The target was an RNase H1/viroplasmin domain-containing protein from Bacillota: MAKKKIYAVRKGHKTGLFYTWDECKKAVHGYSGAEYKGFLTKEEAEAFLNIGAAKIITNKNSSRQQLV

The starting binder was an antibody Fv: VH: EVQLVESGGGLVQPGGSLRLSCAASGFTVSSYNMHWVRQAPGKGLEWVSAIWEGDGKTYYADSVKGRFTISRDNSKNTLYLQMNSLRAEDTAVYYCAREGYDEDTGDSYGLVWGQGTLVTVSS VL: DIQMTQSPSSLSASVGDRVTITCQASQDFNLPFNWYQQKPGKAPKLLIYDADNLETGVPSRFSGSGSGTDFTFTISSLQPEDIATYYCQQEGVRSRTFGQGTKVEIK

The site centred on the target's helical residues Trp21, Asp22, Lys25, Lys26 and Val28, the adjoining loop at His29 and Gly30, and strand residues Tyr7 and Tyr36 to Phe39, with Lys4 and Lys5 nearby. Numbering is sequential along each chain. All structures and binding effects here, however plausible, were computed rather than measured.

The first trial, heavy-chain p.Lys57Leu + p.Gly106Lys, was predicted to stabilize binding and became the working design. In CDR-H2, Leu57 kept lysine's packing against target His29 but not Gly30, while position 106 stayed peripheral. Shedding a positive charge beside a lysine-rich site may have helped, though the pair added another and heavy-chain Glu53 lost its salt bridge to target Lys26.

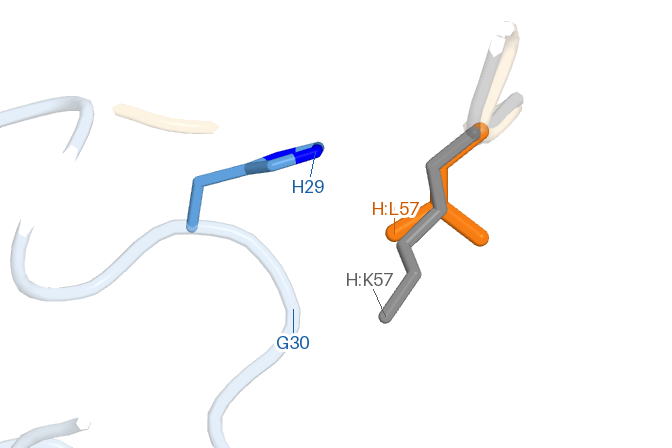
Heavy-chain p.Lys57Leu beside target His29 and Gly30, with the old side chain gray, the new one orange and target residues blue. Dashes in these pictures mark polar contacts in a single prediction; the discussion ignores those that don't recur across predictions.

With heavy-chain p.Ser108Thr + light-chain p.Leu31Gly, predicted binding stayed about level, so the working design stood. Thr108 kept the hydrogen bond to target Lys25 and added packing on Asp22. Gly31 gave up leucine's packing on target Tyr7, Trp21 and Tyr36, perhaps offset by the return of the Glu53 salt bridge.

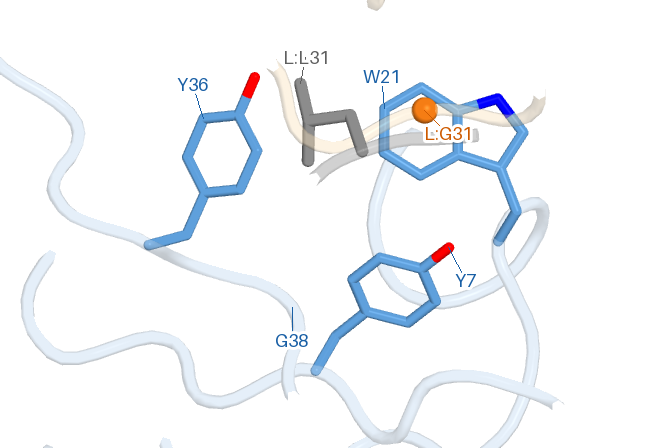
Light-chain p.Leu31Gly with target Tyr7, Trp21, Tyr36 and Gly38.

Light-chain p.Asp28Ile + p.Tyr49Phe gave a far worse predicted interface, and no reliable pose emerged. Asp28, in CDR-L1, had formed a salt bridge with target Lys37, which isoleucine cannot do. Framework Tyr49 had no consistent contact, making the lost charge the likelier cause.

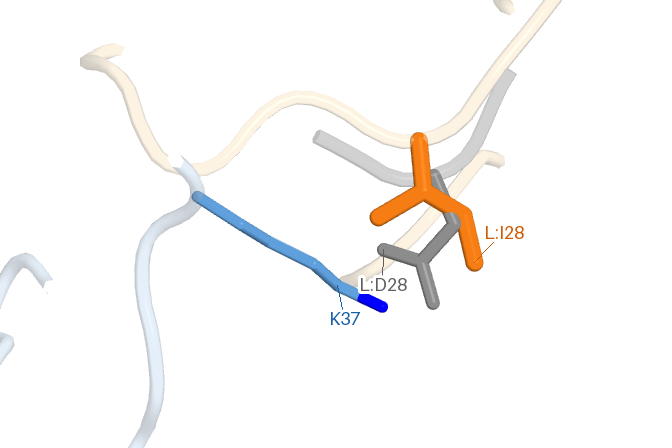
Light-chain p.Asp28Ile near target Lys37, overlaid on the earlier pose.

Against the working design, heavy-chain p.Thr105Glu + light-chain p.Arg94Glu was predicted to bind better, and both mutations were kept. Arg94, in CDR-L3, had made no lasting contact, whereas Glu94 rested against target His29 and hydrogen-bonded to the Gly30 backbone. Position 105 still only grazed target Thr20. Both changes added negative charge, which plausibly suited this basic surface.

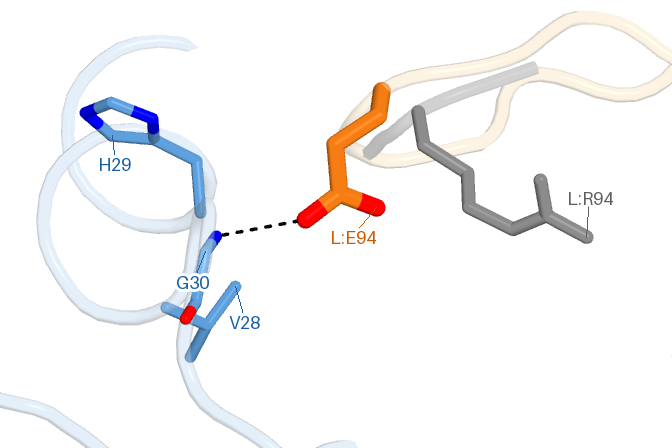
Light-chain p.Arg94Glu with target Val28, His29 and Gly30.

Under heavy-chain p.Asp107Pro + p.Ser108Gly + light-chain p.Asp28Ser, predicted affinity fell sharply. In CDR-H3, Asp107 had hydrogen-bonded to the backbone of target Trp21 and Asp22, as aspartate often does at the start of a helix, while proline merely touched Asp22. The Ser108 bond to target Lys25 and the Asp28 bridge to Lys37 also vanished, so no single loss could be blamed.

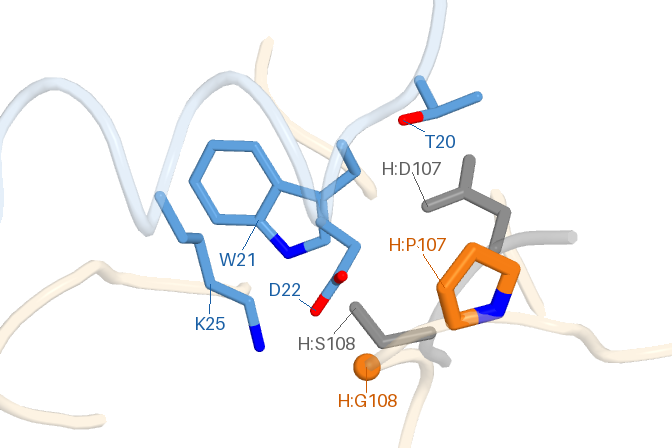
Heavy-chain p.Asp107Pro + p.Ser108Gly with target Thr20, Trp21, Asp22 and Lys25.

Light-chain p.Asp28Ser + p.Pro32Phe badly underperformed the working design in the prediction, leaving the pose uncertain. Serine again removed the charge facing target Lys37, and phenylalanine may have been too bulky where proline had fitted against Tyr7 and Trp21.

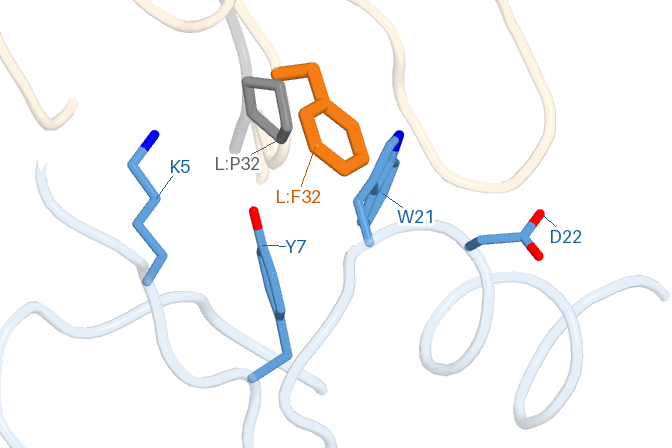
Light-chain p.Pro32Phe near target Lys5, Tyr7, Trp21 and Asp22, overlaid on the earlier pose.

Heavy-chain p.Leu57Ile + p.Tyr101Trp was predicted to be roughly neutral and was not adopted. Isoleucine met target His29 as leucine had. Trp101 lay against target Asp22, which tyrosine had only brushed, without evident benefit.

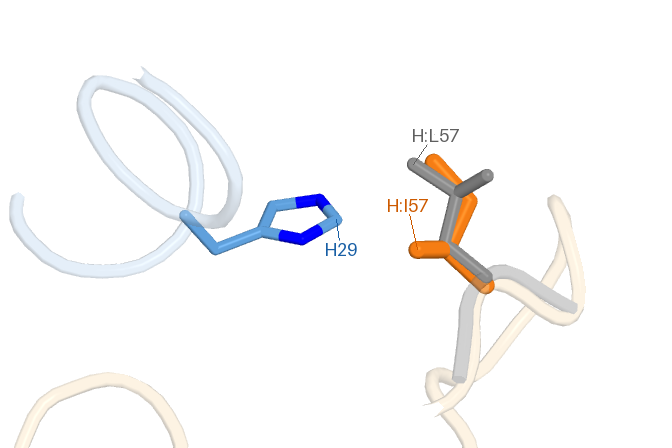
Heavy-chain p.Leu57Ile beside target His29.

With heavy-chain p.Leu57Tyr + p.Asp107Trp, predicted binding went down. Tyr57 retained little of the packing on target His29, and Trp107 lost aspartate's hold on Thr20, Trp21 and Asp22. Larger rings had bought less contact at both positions.

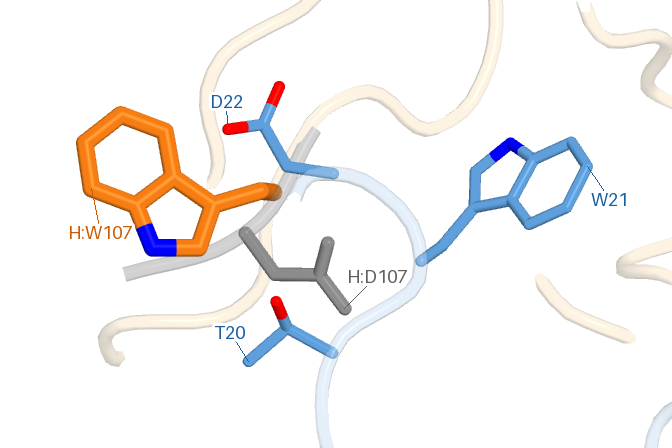
Heavy-chain p.Asp107Trp with target Thr20, Trp21 and Asp22.

Light-chain p.Leu31Ser + p.Asp52Arg gave a predicted interface about equal to the working design's and was set aside. Ser31 kept the backbone hydrogen bond to target Lys5 and the packing on Trp21, but lost Tyr7 and Tyr36. Arg52 gave up only faint contact with target Met1 and Ala2. Together with the glycine trial, this suggested that leucine's bulk was dispensable.

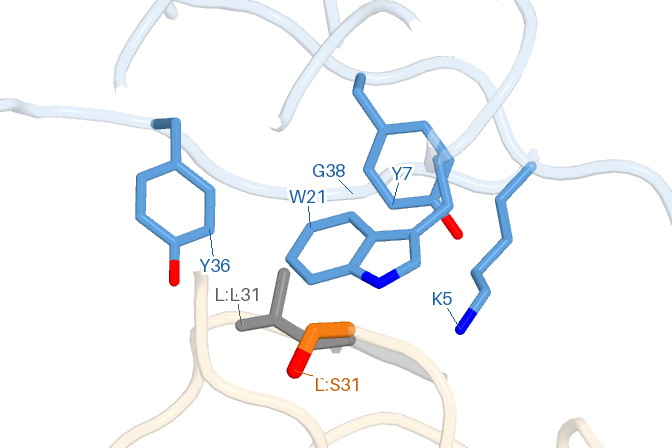
Light-chain p.Leu31Ser with target Lys5, Tyr7, Trp21, Tyr36 and Gly38.

Compared with the working design, light-chain p.Phe29Val + p.Phe33Leu + p.Gly92Asp was expected to bind better, and all three were carried forward. Asp92 made a hydrogen bond to target Tyr36 that glycine had not, and neighbouring Val93 gained packing on Trp21. Val29 preserved the main-chain bond to target Gly38, while position 33 stayed out of contact. The new bond was a plausible contributor, though never tested alone.

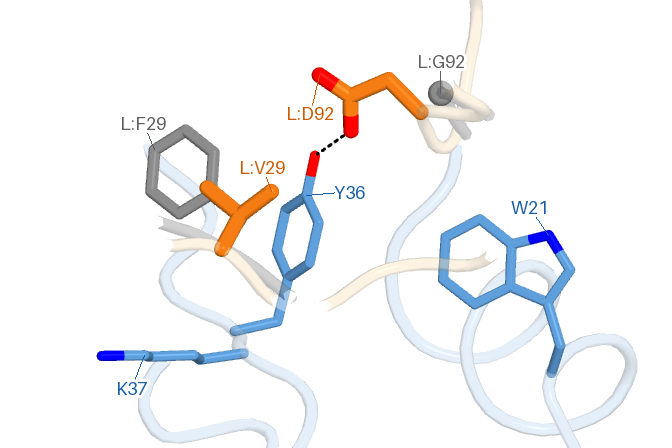
Light-chain p.Phe29Val + p.Gly92Asp with target Trp21, Tyr36 and Lys37.

Under heavy-chain p.Trp52His + p.Asp107Asn, modelled affinity dropped steeply. Trp52, in CDR-H2, had spanned target Lys25, Lys26 and His29, but the smaller histidine reached only His29. Asn107 held no stable contact despite resembling aspartate, hinting that charge mattered as well as shape.

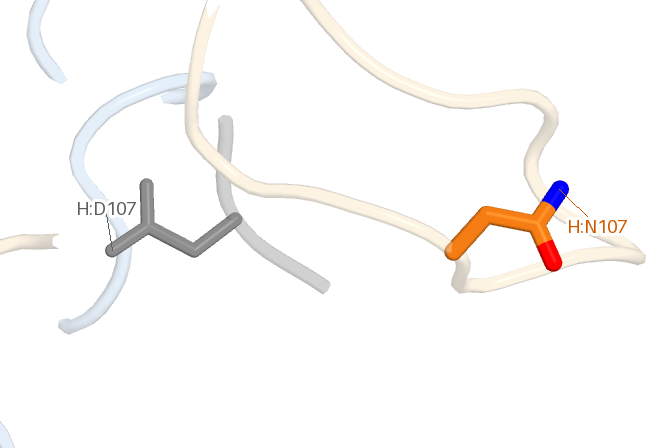
Heavy-chain p.Asp107Asn, with the earlier binder overlaid on the new pose and no target residues drawn.

Heavy-chain p.Asn33Gly + light-chain p.Asp28His was predicted to fall far short of the working design, with no trustworthy pose. Asn33, in CDR-H1, had scarcely reached target Lys25, so the missing salt bridge to Lys37 was again the stronger suspect.

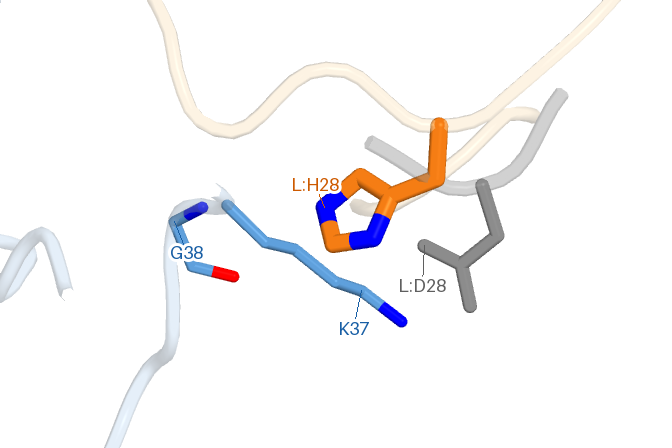
Light-chain p.Asp28His near target Lys37 and Gly38, overlaid on the earlier pose.

Heavy-chain p.Asn33His + p.Leu57Phe + p.Asp107Ile was strongly destabilizing in the modelled complex. His33 remained marginal and Phe57 still met target His29. Ile107 lay against target Thr20 and Asp22 but could not reproduce the backbone hydrogen bonds, suggesting that packing was no substitute. Light-chain Asn30 and Glu94 also lost hydrogen bonds.

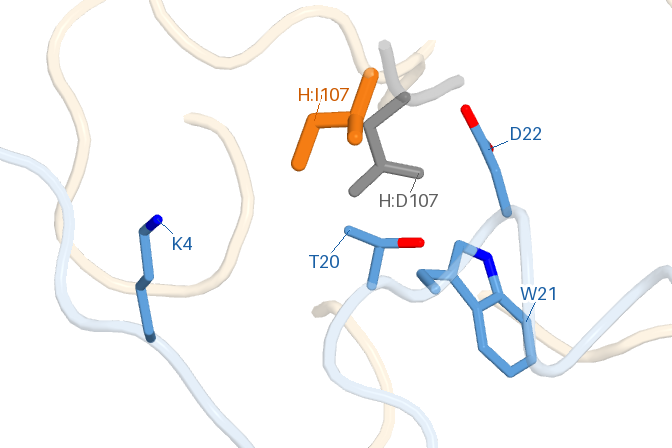
Heavy-chain p.Asp107Ile with target Lys4, Thr20, Trp21 and Asp22.

With heavy-chain p.Tyr59Thr + light-chain p.Val93Asp, predicted binding went down markedly and the pose shifted. Tyr59 had hydrogen-bonded to target His29 and the Gly30 backbone, and Val93 had nestled among Trp21, Lys25, Val28, His29 and Tyr36. Neither replacement kept a regular contact. Threonine was probably too short, and aspartate poorly suited to a largely nonpolar pocket.

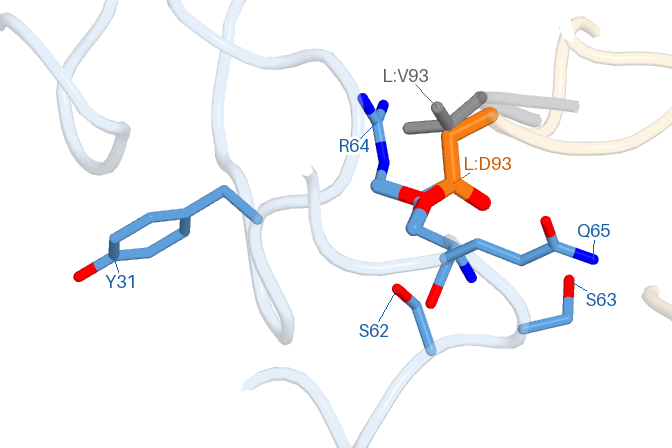
Light-chain p.Val93Asp with target Tyr31 and Ser62 to Gln65, the earlier binder overlaid on the new pose.

Light-chain p.Asn30Gln + p.Glu91Tyr yielded a much poorer predicted interface, whose geometry was unresolved. Asn30 had bonded to the backbone of target Gly38, and Glu91 to Trp21. A longer amide and a bulky ring may each have disrupted those closely fitted hydrogen bonds.

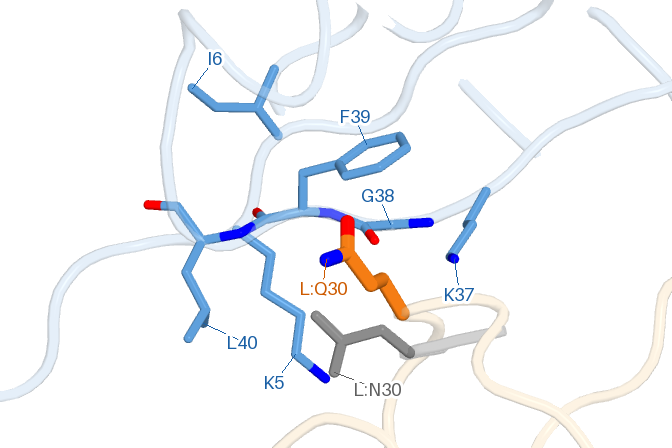
Light-chain p.Asn30Gln near target Lys5, Ile6 and Lys37 to Leu40, overlaid on the earlier pose.

Relative to the working design, heavy-chain p.Tyr101Ser + light-chain p.Asn30Arg was predicted to bind far worse. Ser101 lost only a glancing contact with target Asp22. Arg30 abandoned the bond to target Gly38 and placed a positive charge beside Lys37, probably a repulsive pairing. Salt bridges from light-chain Asp28 to Lys37 and heavy-chain Glu105 to Lys4 disappeared too.

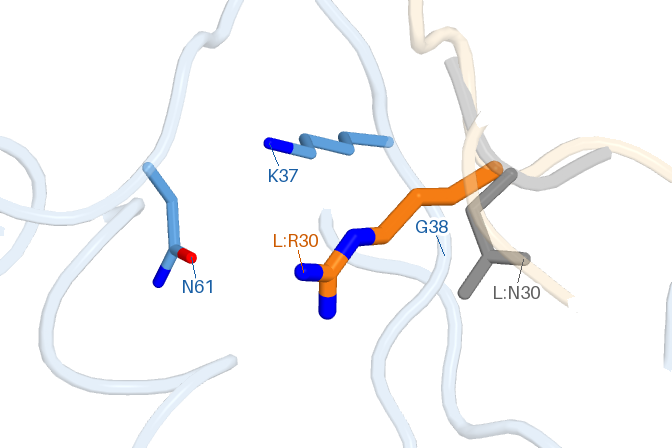
Light-chain p.Asn30Arg with target Lys37, Gly38 and Asn61, the earlier binder overlaid on the new pose.

Under light-chain p.Glu91Asp + p.Asp92Gln, computed affinity declined greatly, and no dependable pose was found. The pair altered the hydrogen-bond partners of target Trp21 and Tyr36. Since position 92 had earlier accommodated glycine, shortening Glu91 seemed the likelier problem, although that remained an inference.

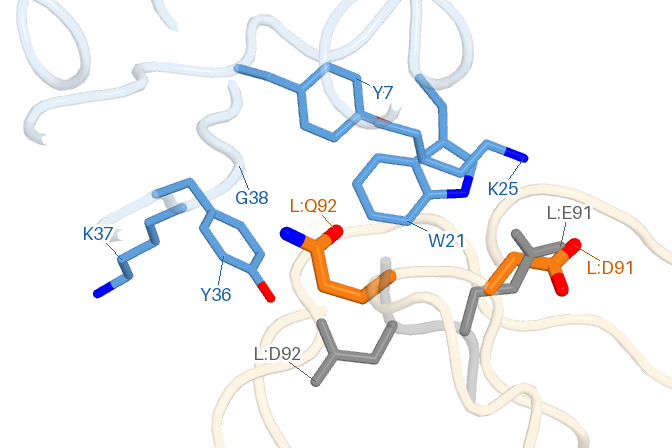
Light-chain p.Glu91Asp + p.Asp92Gln near target Tyr7, Trp21, Lys25 and Tyr36 to Gly38, overlaid on the earlier pose.

The best design overall combined heavy-chain p.Lys57Leu + p.Thr105Glu + p.Gly106Lys with light-chain p.Phe29Val + p.Phe33Leu + p.Gly92Asp + p.Arg94Glu. It had a confidently modelled interface and was predicted to bind far better than the start.

Its sequence was: VH: EVQLVESGGGLVQPGGSLRLSCAASGFTVSSYNMHWVRQAPGKGLEWVSAIWEGDGLTYYADSVKGRFTISRDNSKNTLYLQMNSLRAEDTAVYYCAREGYDEDEKDSYGLVWGQGTLVTVSS VL: DIQMTQSPSSLSASVGDRVTITCQASQDVNLPLNWYQQKPGKAPKLLIYDADNLETGVPSRFSGSGSGTDFTFTISSLQPEDIATYYCQQEDVESRTFGQGTKVEIK

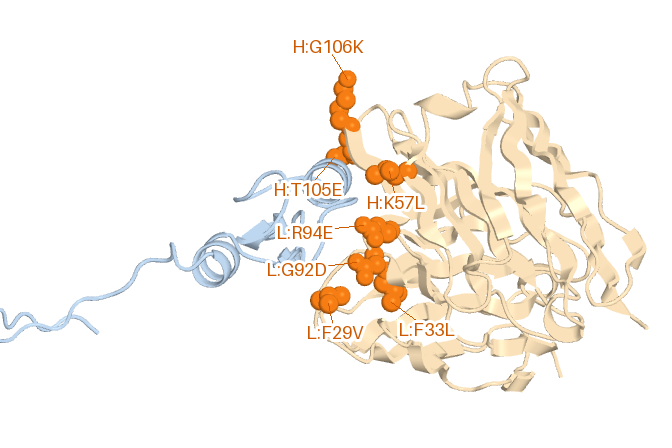
The final complex, with the target pale blue, the binder pale orange and side chains changed from the start as orange spheres.

Although mutations were only tested in groups, the predictions favored acidic side chains around this lysine-rich site. On the light chain, that meant Asp28 facing target Lys37, Glu91 at Trp21, Asp92 at Tyr36 and Glu94 at Gly30. On the heavy chain, it meant Asp107 against the Trp21 and Asp22 backbone and Glu105 near Lys4. Heavy-chain Glu99 and light-chain Asp50, never varied, paired with target Lys25 and Lys5.

The predictions also favored a broad aromatic at heavy-chain 52, tyrosine at 59 and leucine or isoleucine at 57, all around target His29. The light chain did best with the short amide of Asn30 and compact, nonpolar Pro32 and Val93, while positions 31 and 52 appeared tolerant. The changes to avoid were replacing light-chain Asp28 or heavy-chain Asp107, resizing light-chain Asn30 or Glu91, placing positive charge beside target Lys37, and putting a charge in the pocket filled by light-chain Val93.